User: A phenylalanine sits amid aliphatic side chains on a helical surface of MESH1, the guanosine-3',5'-bis(diphosphate) 3'-pyrophosphohydrolase of Didymodactylos carnosus. What does that surface want from a 90-residue minibinder?

The target sequence is: MLDTAALLHDTVEDTDTTMEELEQVFGSRITCIVNELTDDKSLQKHERKQLQIQNAKSLSHDAILVRLADKIYNLRDLNRVTPAGWSEERVQEYFQWSSKIAKQIMGVNDKLDAIVKDLLSKRKCDI

The starting binder is: GKKKSLAELLKEAKAEKNKYVSAALKILYILLDGDGPEVLVGIFSSKESAEAFFKKMEAFASKYLDPKSLKDFKEKAEEALEDYEEIENQ

In silico complex, binder last:
Amino acid sequence: MLDTAALLHDTVEDTDTTMEELEQVFGSRITCIVNELTDDKSLQKHERKQLQIQNAKSLSHDAILVRLADKIYNLRDLNRVTPAGWSEERVQEYFQWSSKIAKQIMGVNDKLDAIVKDLLSKRKCDI
Amino acid sequence: GKKKSLAELLKEAKAEKNKYVSAALKILYILLDGDGPEVLVGIFSSKESAEAFFKKMEAFASKYLDPKSLKDFKEKAEEALEDYEEIENQ
Repeated sequence: MLDTAALLHDTVEDTDTTMEELEQVFGSRITCIVNELTDDKSLQKHERKQLQIQNAKSLSHDAILVRLADKIYNLRDLNRVTPAGWSEERVQEYFQWSSKIAKQIMGVNDKLDAIVKDLLSKRKCDI
Repeated sequence: GKKKSLAELLKEAKAEKNKYVSAALKILYILLDGDGPEVLVGIFSSKESAEAFFKKMEAFASKYLDPKSLKDFKEKAEEALEDYEEIENQ
């Protein structure tokens, strides 16, 4: 069976074609969310993380739900196991960065809000 | 076994060079696991529209997944739709 990376390398050379296929598969609603949540990789990592904070209030309703669920998933995963090569300081920095984003997008879904608040408060983040 | 979890699919998507495919597969993982049904209820106007979305996803996934992994995807989608209905009825 062909390696997924090798297959994609052979078939994914046209950005416009990829976006059209993405929309045909996932629909316009999911594709719009992808566009809102995709970082500009031409920027430095620190700049991308800062932009996520700055742009948080501008996210659409649907993007907020996905962003919150993504943060909840990652924070739970960090509580379960520290990634290889990460210090506890780096884990805490991730929680602090996540709190700055979460504070701006709360108010859309009470259940997701409660979960993220609990995760962040247990790490002593301002939420 | 040989089946791929949604977490395994996400890890493979992160290894891909195509950022849009990676982000879309990450969103699919979010919708099918953990608190995904809360997101589904918020994004889709009905169980029927969420089900239609998963049918499109199944067609896409069939190009890349072996039969066992595709069956697991379909089972997770069915579970998510049951959870959708449960949340909607609360």

Advisor: We can compare each mutant of the binder with the incumbent, the best design so far. Every structure and every shift in binding here is computed rather than measured.

User: Would Lys17 to Met be a step backward for this binder?

Advisor: Lys17 lies in a loop with no steady target contact, and the prediction is more like standing still. The pose shifts, but methionine finds no lasting partner either.

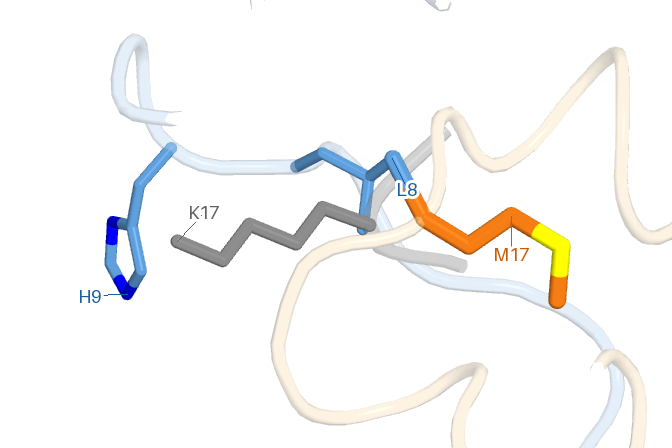
Lys17 to Met, with the old side chain gray, the new one orange, and target Leu8 and His9 blue. These views use one predicted model apiece and draw its polar contacts as dashes; a bond that most other predictions lack is treated as absent in the text.

User: Ile43, in helix 3, touches target Arg29 and Asp62 and makes a backbone hydrogen bond to that arginine. How does Ile43 to Lys alter the interaction?

Advisor: The predicted interaction is greatly diminished, and no reliable pose emerges. A positive charge probably sits poorly beside the arginine and its nonpolar neighbours.

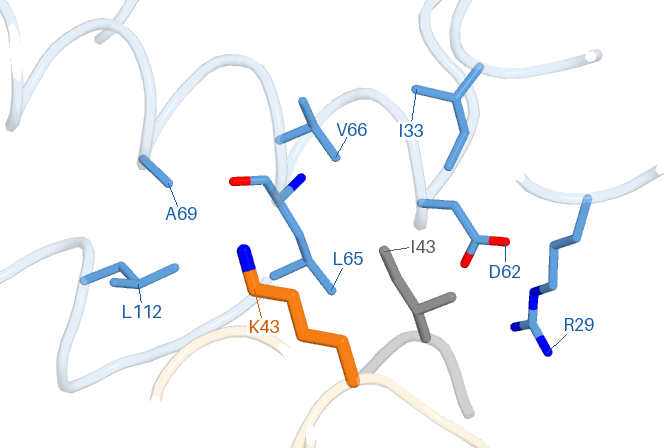
Ile43 to Lys, overlaid on the incumbent's pose, with target Arg29, Asp62 and Leu65.

User: Does Ile43 to Tyr improve complementarity at that same spot?

Advisor: No, predicted binding worsens sharply, again without a dependable pose. Tyrosine is uncharged, so size and shape may matter too.

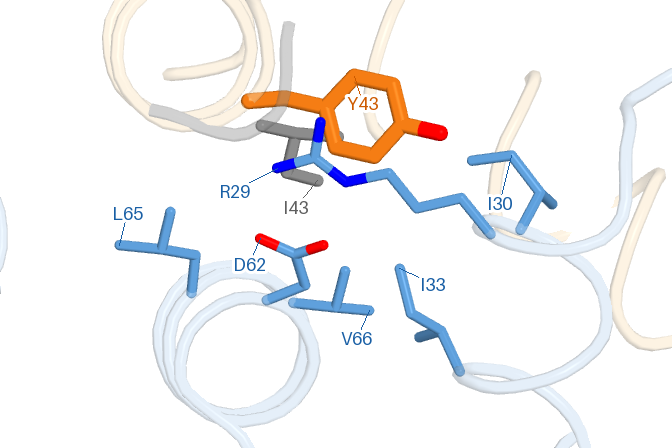
Ile43 to Tyr, with target Arg29, Ile33 and Asp62.

User: Would Glu12 to Leu with Lys56 to Tyr be a step backward?

Advisor: Glu12, in helix 1, has no steady contact, while Lys56, in helix 4, grazes target Val25. Yes, modelled binding worsens greatly. The mutant cannot be placed with confidence, and neither change can be blamed alone.

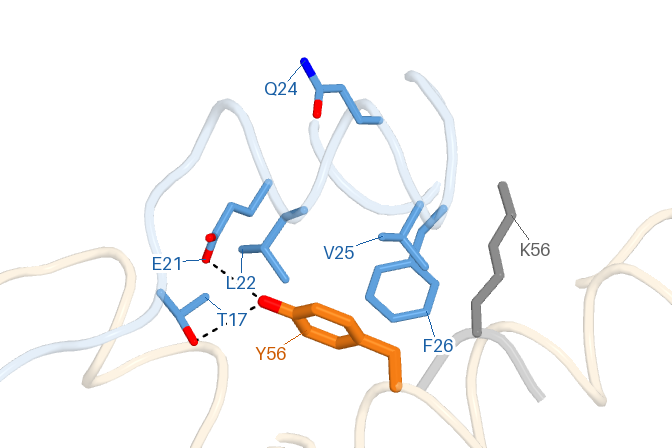
Lys56 to Tyr, with target Glu21, Val25 and Phe26.

User: How do Glu16 to Ser and Ala24 to Ile together alter the interaction?

Advisor: Glu16, in helix 1, has no lasting partner, and Ala24, in helix 2, meets target Leu22 and Phe26. The predicted interaction is enhanced, making this mutant the incumbent.

In a shifted pose, Ile24 rests against target Phe26 and Val34, and Ser16 brushes target Thr11, Val12 and Lys41. Binder Asn18 gains a hydrogen bond to the backbone of target Thr17, and binder Tyr20 and Val21 reach target Thr18 and Thr17 respectively, though binder Phe60 leaves target Val25. Isoleucine plausibly fills nonpolar space that alanine leaves open, but the changes cannot be credited separately.

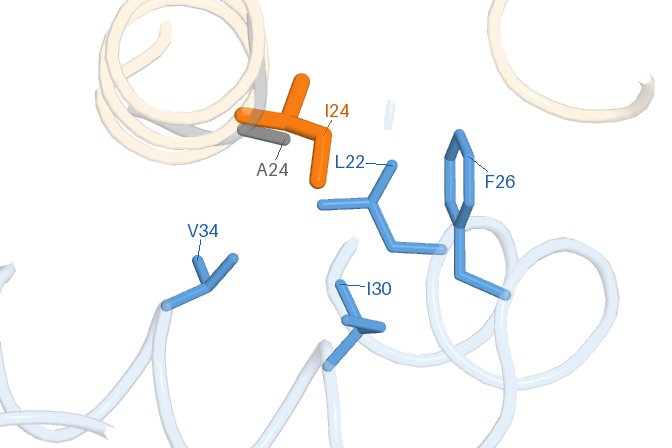
Ala24 to Ile, with target Leu22, Phe26, Ile30 and Val34.

User: Lys56 now lies against target Val25 and Phe26. Does Lys56 to Leu improve complementarity?

Advisor: No, computed binding is far worse, with no trustworthy pose. Lysine may suit this edge because its long stem covers nonpolar surface while its charged tip stays in water.

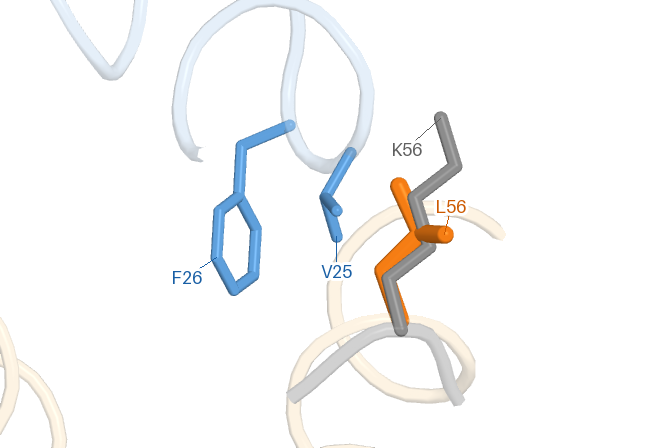
Lys56 to Leu, overlaid on the incumbent's pose, with target Val25 and Phe26.

User: Val39, in helix 3, contacts target Leu65. Would Val39 to Ile be a step backward?

Advisor: Yes, predicted binding worsens. Binder Ile39 and Ile30 reach target Ala69, but binder Ile27 loses target Ile33, and binder Glu38 loses target Asn109. The extra carbon may pry neighbouring contacts apart.

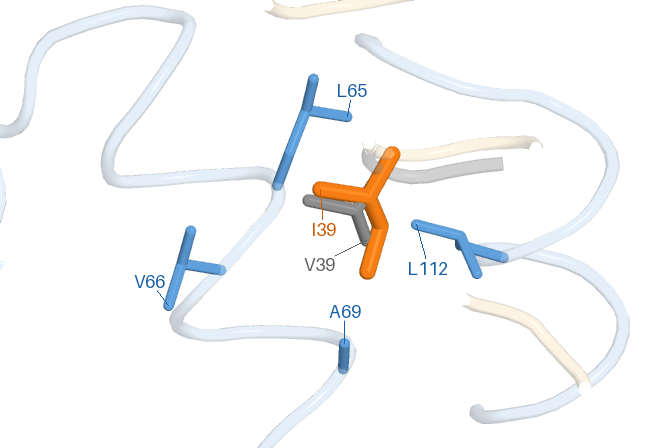
Val39 to Ile, with target Leu65, Val66 and Ala69.

User: Glu38, also in helix 3, hydrogen-bonds to target Asn109 and touches target Lys111 and Leu112. How does Glu38 to Leu alter the interaction?

Advisor: It leaves the modelled interaction essentially unaltered, and the incumbent stays. Leucine keeps the latter two contacts, while binder Asp35 loses target Leu112. The hydrogen bond seems dispensable, or nonpolar contact makes up for it.

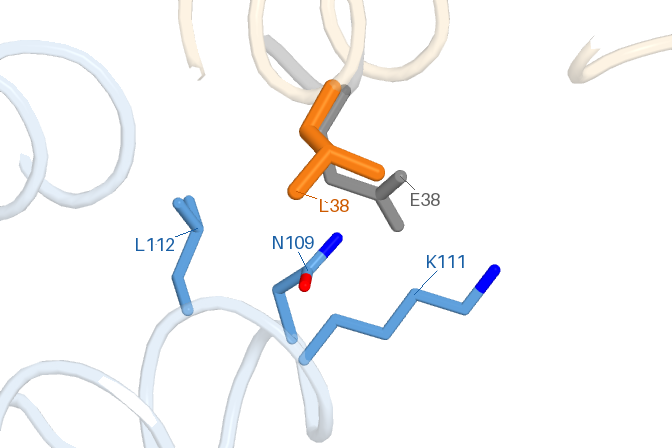
Glu38 to Leu, with target Asn109, Lys111 and Leu112.

User: Phe60, in helix 4, sits against target Leu22 and Phe26. Does Phe60 to Leu improve the fit?

Advisor: No, predicted binding falls steeply. Leucine holds no steady contact, and the pose moves. Binder Tyr29 and Ile30 gain target Met1 and Val66 respectively, but binder Tyr20, Val21 and Lys56 lose contacts. The aromatic ring's reach and broad face probably help seat the helix.

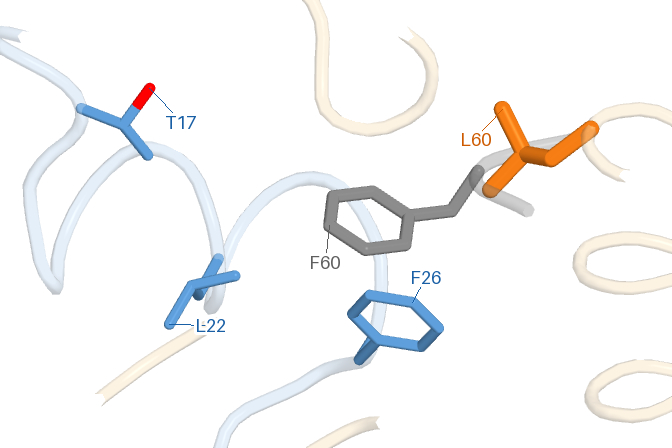
Phe60 to Leu, with target Thr17, Leu22 and Phe26.

User: Would Phe60 to Leu combined with Lys63 to Leu be a step backward?

Advisor: Phe60 has those same partners, and loop residue Lys63 forms a salt bridge with target Glu21. Yes, expected binding is far worse. Leu60 touches target Phe26 in a shifted pose, but Leu63 has no steady partner, and binder Asn18 and Val21 lose their links to target Thr17. The second change fails to rescue the first, and its own cost is unclear.

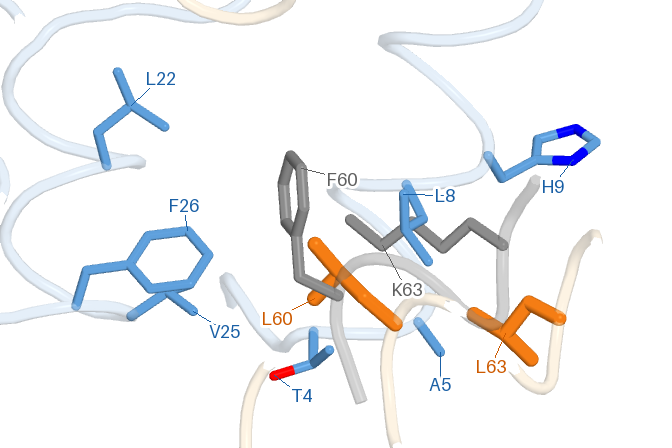
Phe60 to Leu and Lys63 to Leu, with target Leu8, Leu22 and Phe26.

User: In this incumbent, Ile43 touches target Ile33 and Asp62 and keeps its backbone bond to target Arg29. What does Ile43 to Asn do to the interaction?

Advisor: It is predicted to be greatly diminished, with the pose left uncertain. Asparagine is close to isoleucine in size, which suggests that nonpolar character matters here.

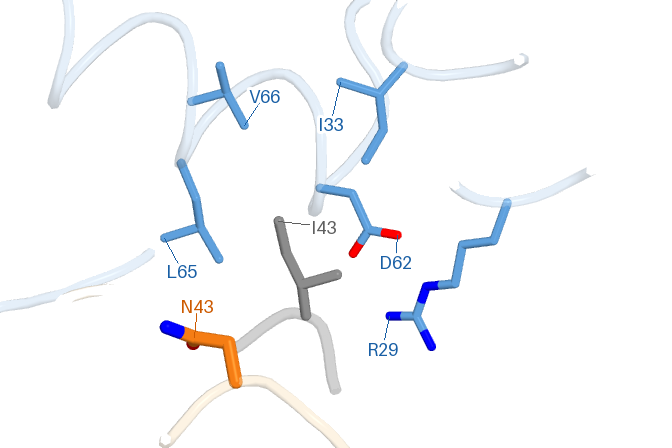
Ile43 to Asn, overlaid on the incumbent's pose, with target Arg29, Ile33 and Asp62.

User: Lys19, in helix 2, contacts target Thr38. Does Lys19 to Phe, together with Ile43 to Asp at the site just discussed, improve complementarity?

Advisor: No, computed binding worsens greatly, and no convincing pose appears. Aspartate could be repelled by target Asp62, although the phenylalanine may also contribute.

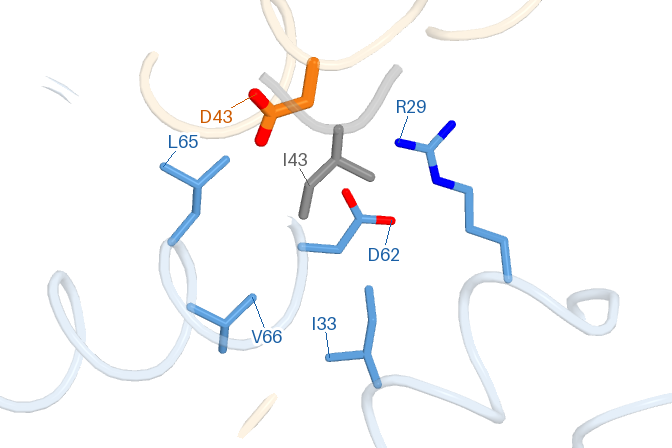
Ile43 to Asp, overlaid on the incumbent's pose, with target Arg29, Ile33 and Asp62.

User: Would Glu38 to Lys, at the contact with target Asn109, Lys111 and Leu112, be a step backward?

Advisor: Yes, a large one in the prediction. The pose shifts, Lys38 makes no steady contact, and binder Asp35 loses target Leu112. Since neutral leucine is tolerated, repulsion from target Lys111 is a likelier cause than the missing acid.

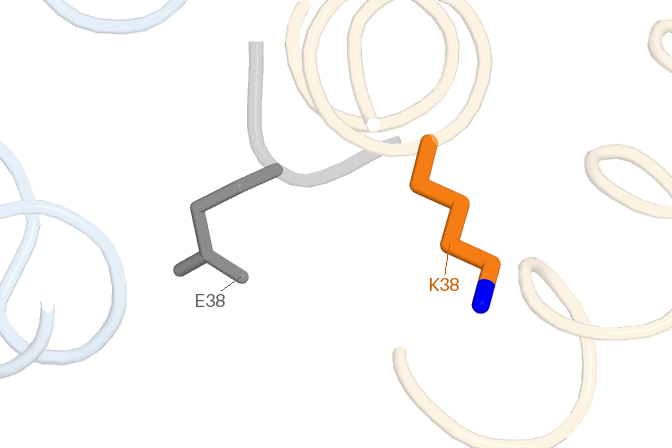
Glu38 to Lys, with the incumbent overlaid on the new pose and no target residue near enough to draw.

User: Val21, in helix 2, touches target Thr17. How does Val21 to Leu alter the interaction?

Advisor: The modelled interaction is enhanced, and this mutant becomes the incumbent. Leucine only skims target Val12 and Thr17, but the pose adjusts so that binder Tyr20 meets target Thr38 and binder Ile30 meets target Ala69. The benefit may come from reseating helix 2, since leucine's own contacts hardly explain it.

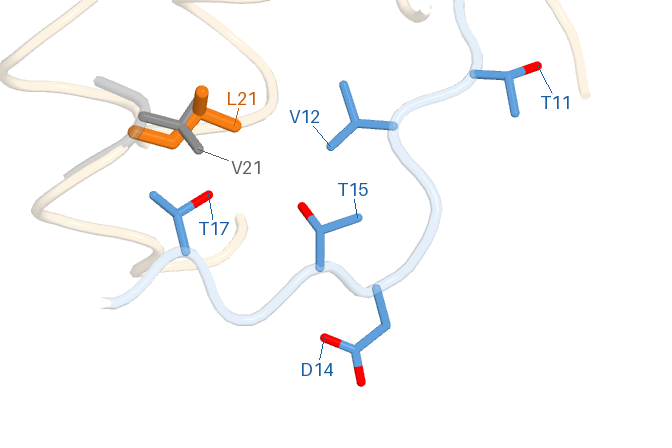
Val21 to Leu, with target Val12, Thr15 and Thr17.

User: Lys4 sits in a loop without a steady target partner. Does Lys4 to Leu improve complementarity?

Advisor: No, predicted binding is about the same, so the change is not kept. Leu4 is equally unengaged. Binder Tyr64 gains target Thr15 while binder Tyr20 loses target Thr38, perhaps an even trade.

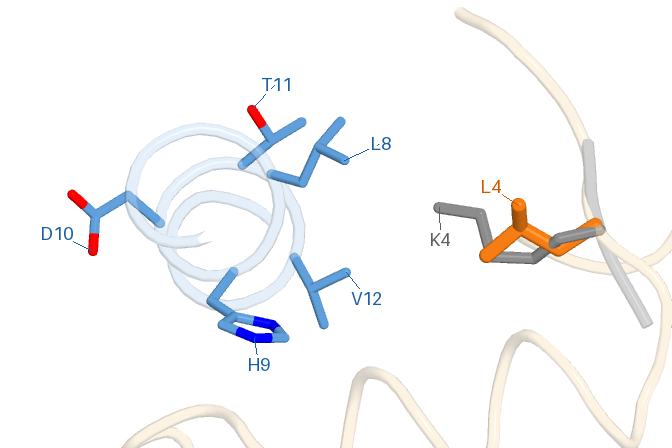
Lys4 to Leu, with target Leu8, His9 and Val12.

User: Would Lys4 to Leu plus Ala15 to Glu be a step backward?

Advisor: Like Lys4, Ala15 in helix 1 lacks a lasting contact. The computed result is more like standing still, and the incumbent remains. Glu15 stays free, binder Leu4 and Glu12 touch target Leu8, binder Lys2 touches target Leu7, and binder Ser16 makes a backbone hydrogen bond to target Lys41. These peripheral contacts apparently add little.

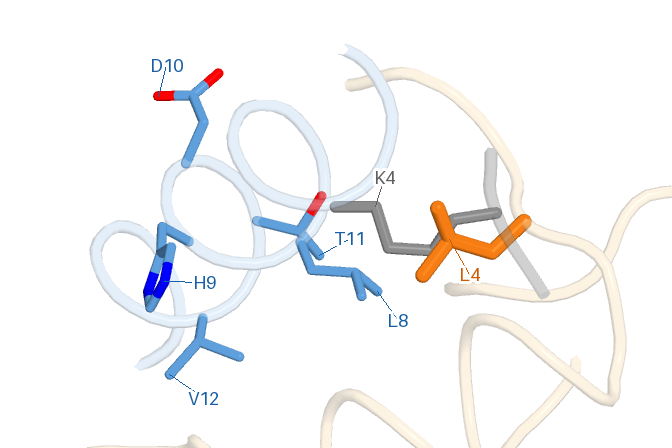
Lys4 to Leu in the paired mutant, with target Leu8, His9 and Asp10.

User: Lys56 still lies along target Val25 and Phe26. How does Lys56 to Val alter the interaction?

Advisor: The predicted interaction is much diminished. Valine keeps both partners, but the pose moves. Binder Asn18 loses its hydrogen bond, now to the backbone of target Thr15, and binder Tyr20 and Lys26 lose packing against target Thr38 and Asp70 respectively. As with leucine, a wholly nonpolar side chain seems a poor substitute for a long, flexible, charged one.

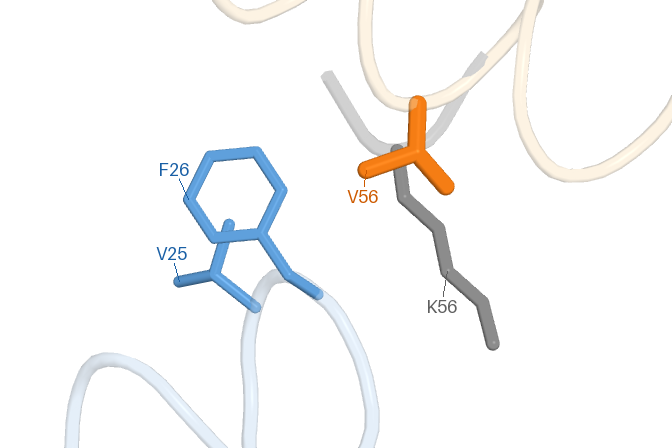
Lys56 to Val, with target Val25 and Phe26.

User: Does Glu8 to Tyr with Leu21 to Pro improve complementarity?

Advisor: Glu8, in helix 1, has no steady contact, and Leu21 lightly touches target Val12 and Thr17. No, modelled binding worsens greatly. Tyr8 finds no partner and Pro21 contacts target Thr17, but the pose shifts, with the same losses at binder Asn18, Tyr20 and Lys26 as in the previous mutant. Proline may distort helix 2, though its effect is not isolated.

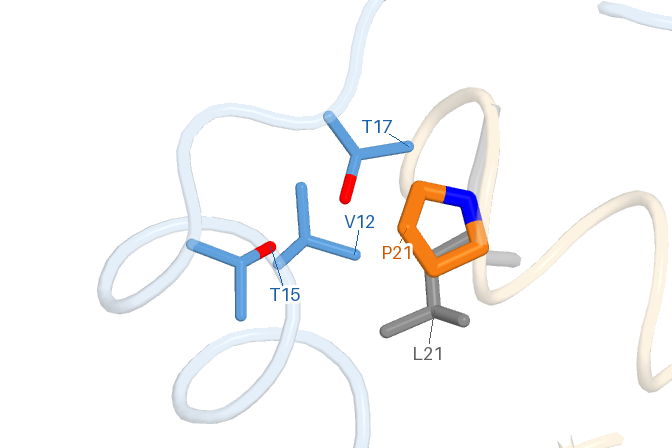
Leu21 to Pro, with target Val12, Thr15 and Thr17.

User: Which design comes out best overall?

Advisor: The one carrying Glu16 to Ser, Ala24 to Ile and Val21 to Leu. Its predicted binding is far better than the starting binder's, and its interface is modelled with confidence.

Its sequence is: GKKKSLAELLKEAKASKNKYLSAILKILYILLDGDGPEVLVGIFSSKESAEAFFKKMEAFASKYLDPKSLKDFKEKAEEALEDYEEIENQ

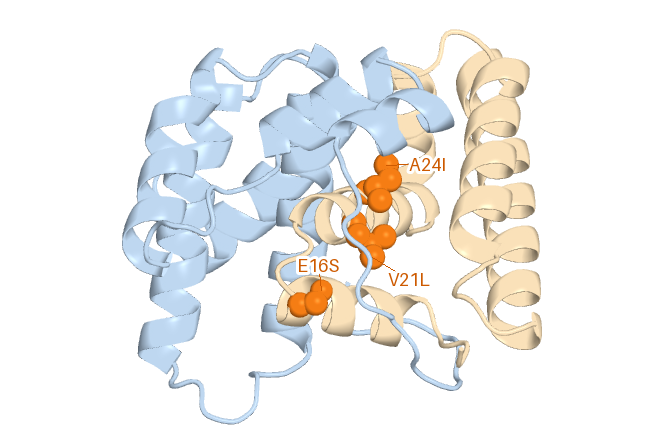
The whole final complex, with the target pale blue, the binder pale orange, and side chains that differ from the start as orange spheres.

User: So what does this target want from a binder?

Advisor: The predictions favor a nonpolar cover over target Phe26 and its neighbours, supplied by binder Ile24, Ile27, Phe53, Met57 and Phe60, with Lys56 at the edge. On the binder, they favor an aromatic ring at 60, isoleucine at 43, compact valine at 39, leucine at 21, and isoleucine at 24 together with serine at 16.

Polar contacts surround that core. Binder Asn18 bonds to the target backbone, and binder Lys26, Asp35, Glu38 and Lys63 pair with target Asp70, Arg76, Lys111 and Glu21 respectively, although binder position 38 also accepts leucine.

The predictions offer little reward for the changes at binder positions 4, 15 and 17. They argue against polar, charged or bulky aromatic residues at 43, a positive charge at 38, extra bulk at 39, leucine at 60, nonpolar replacements for Lys56, and probably proline at 21.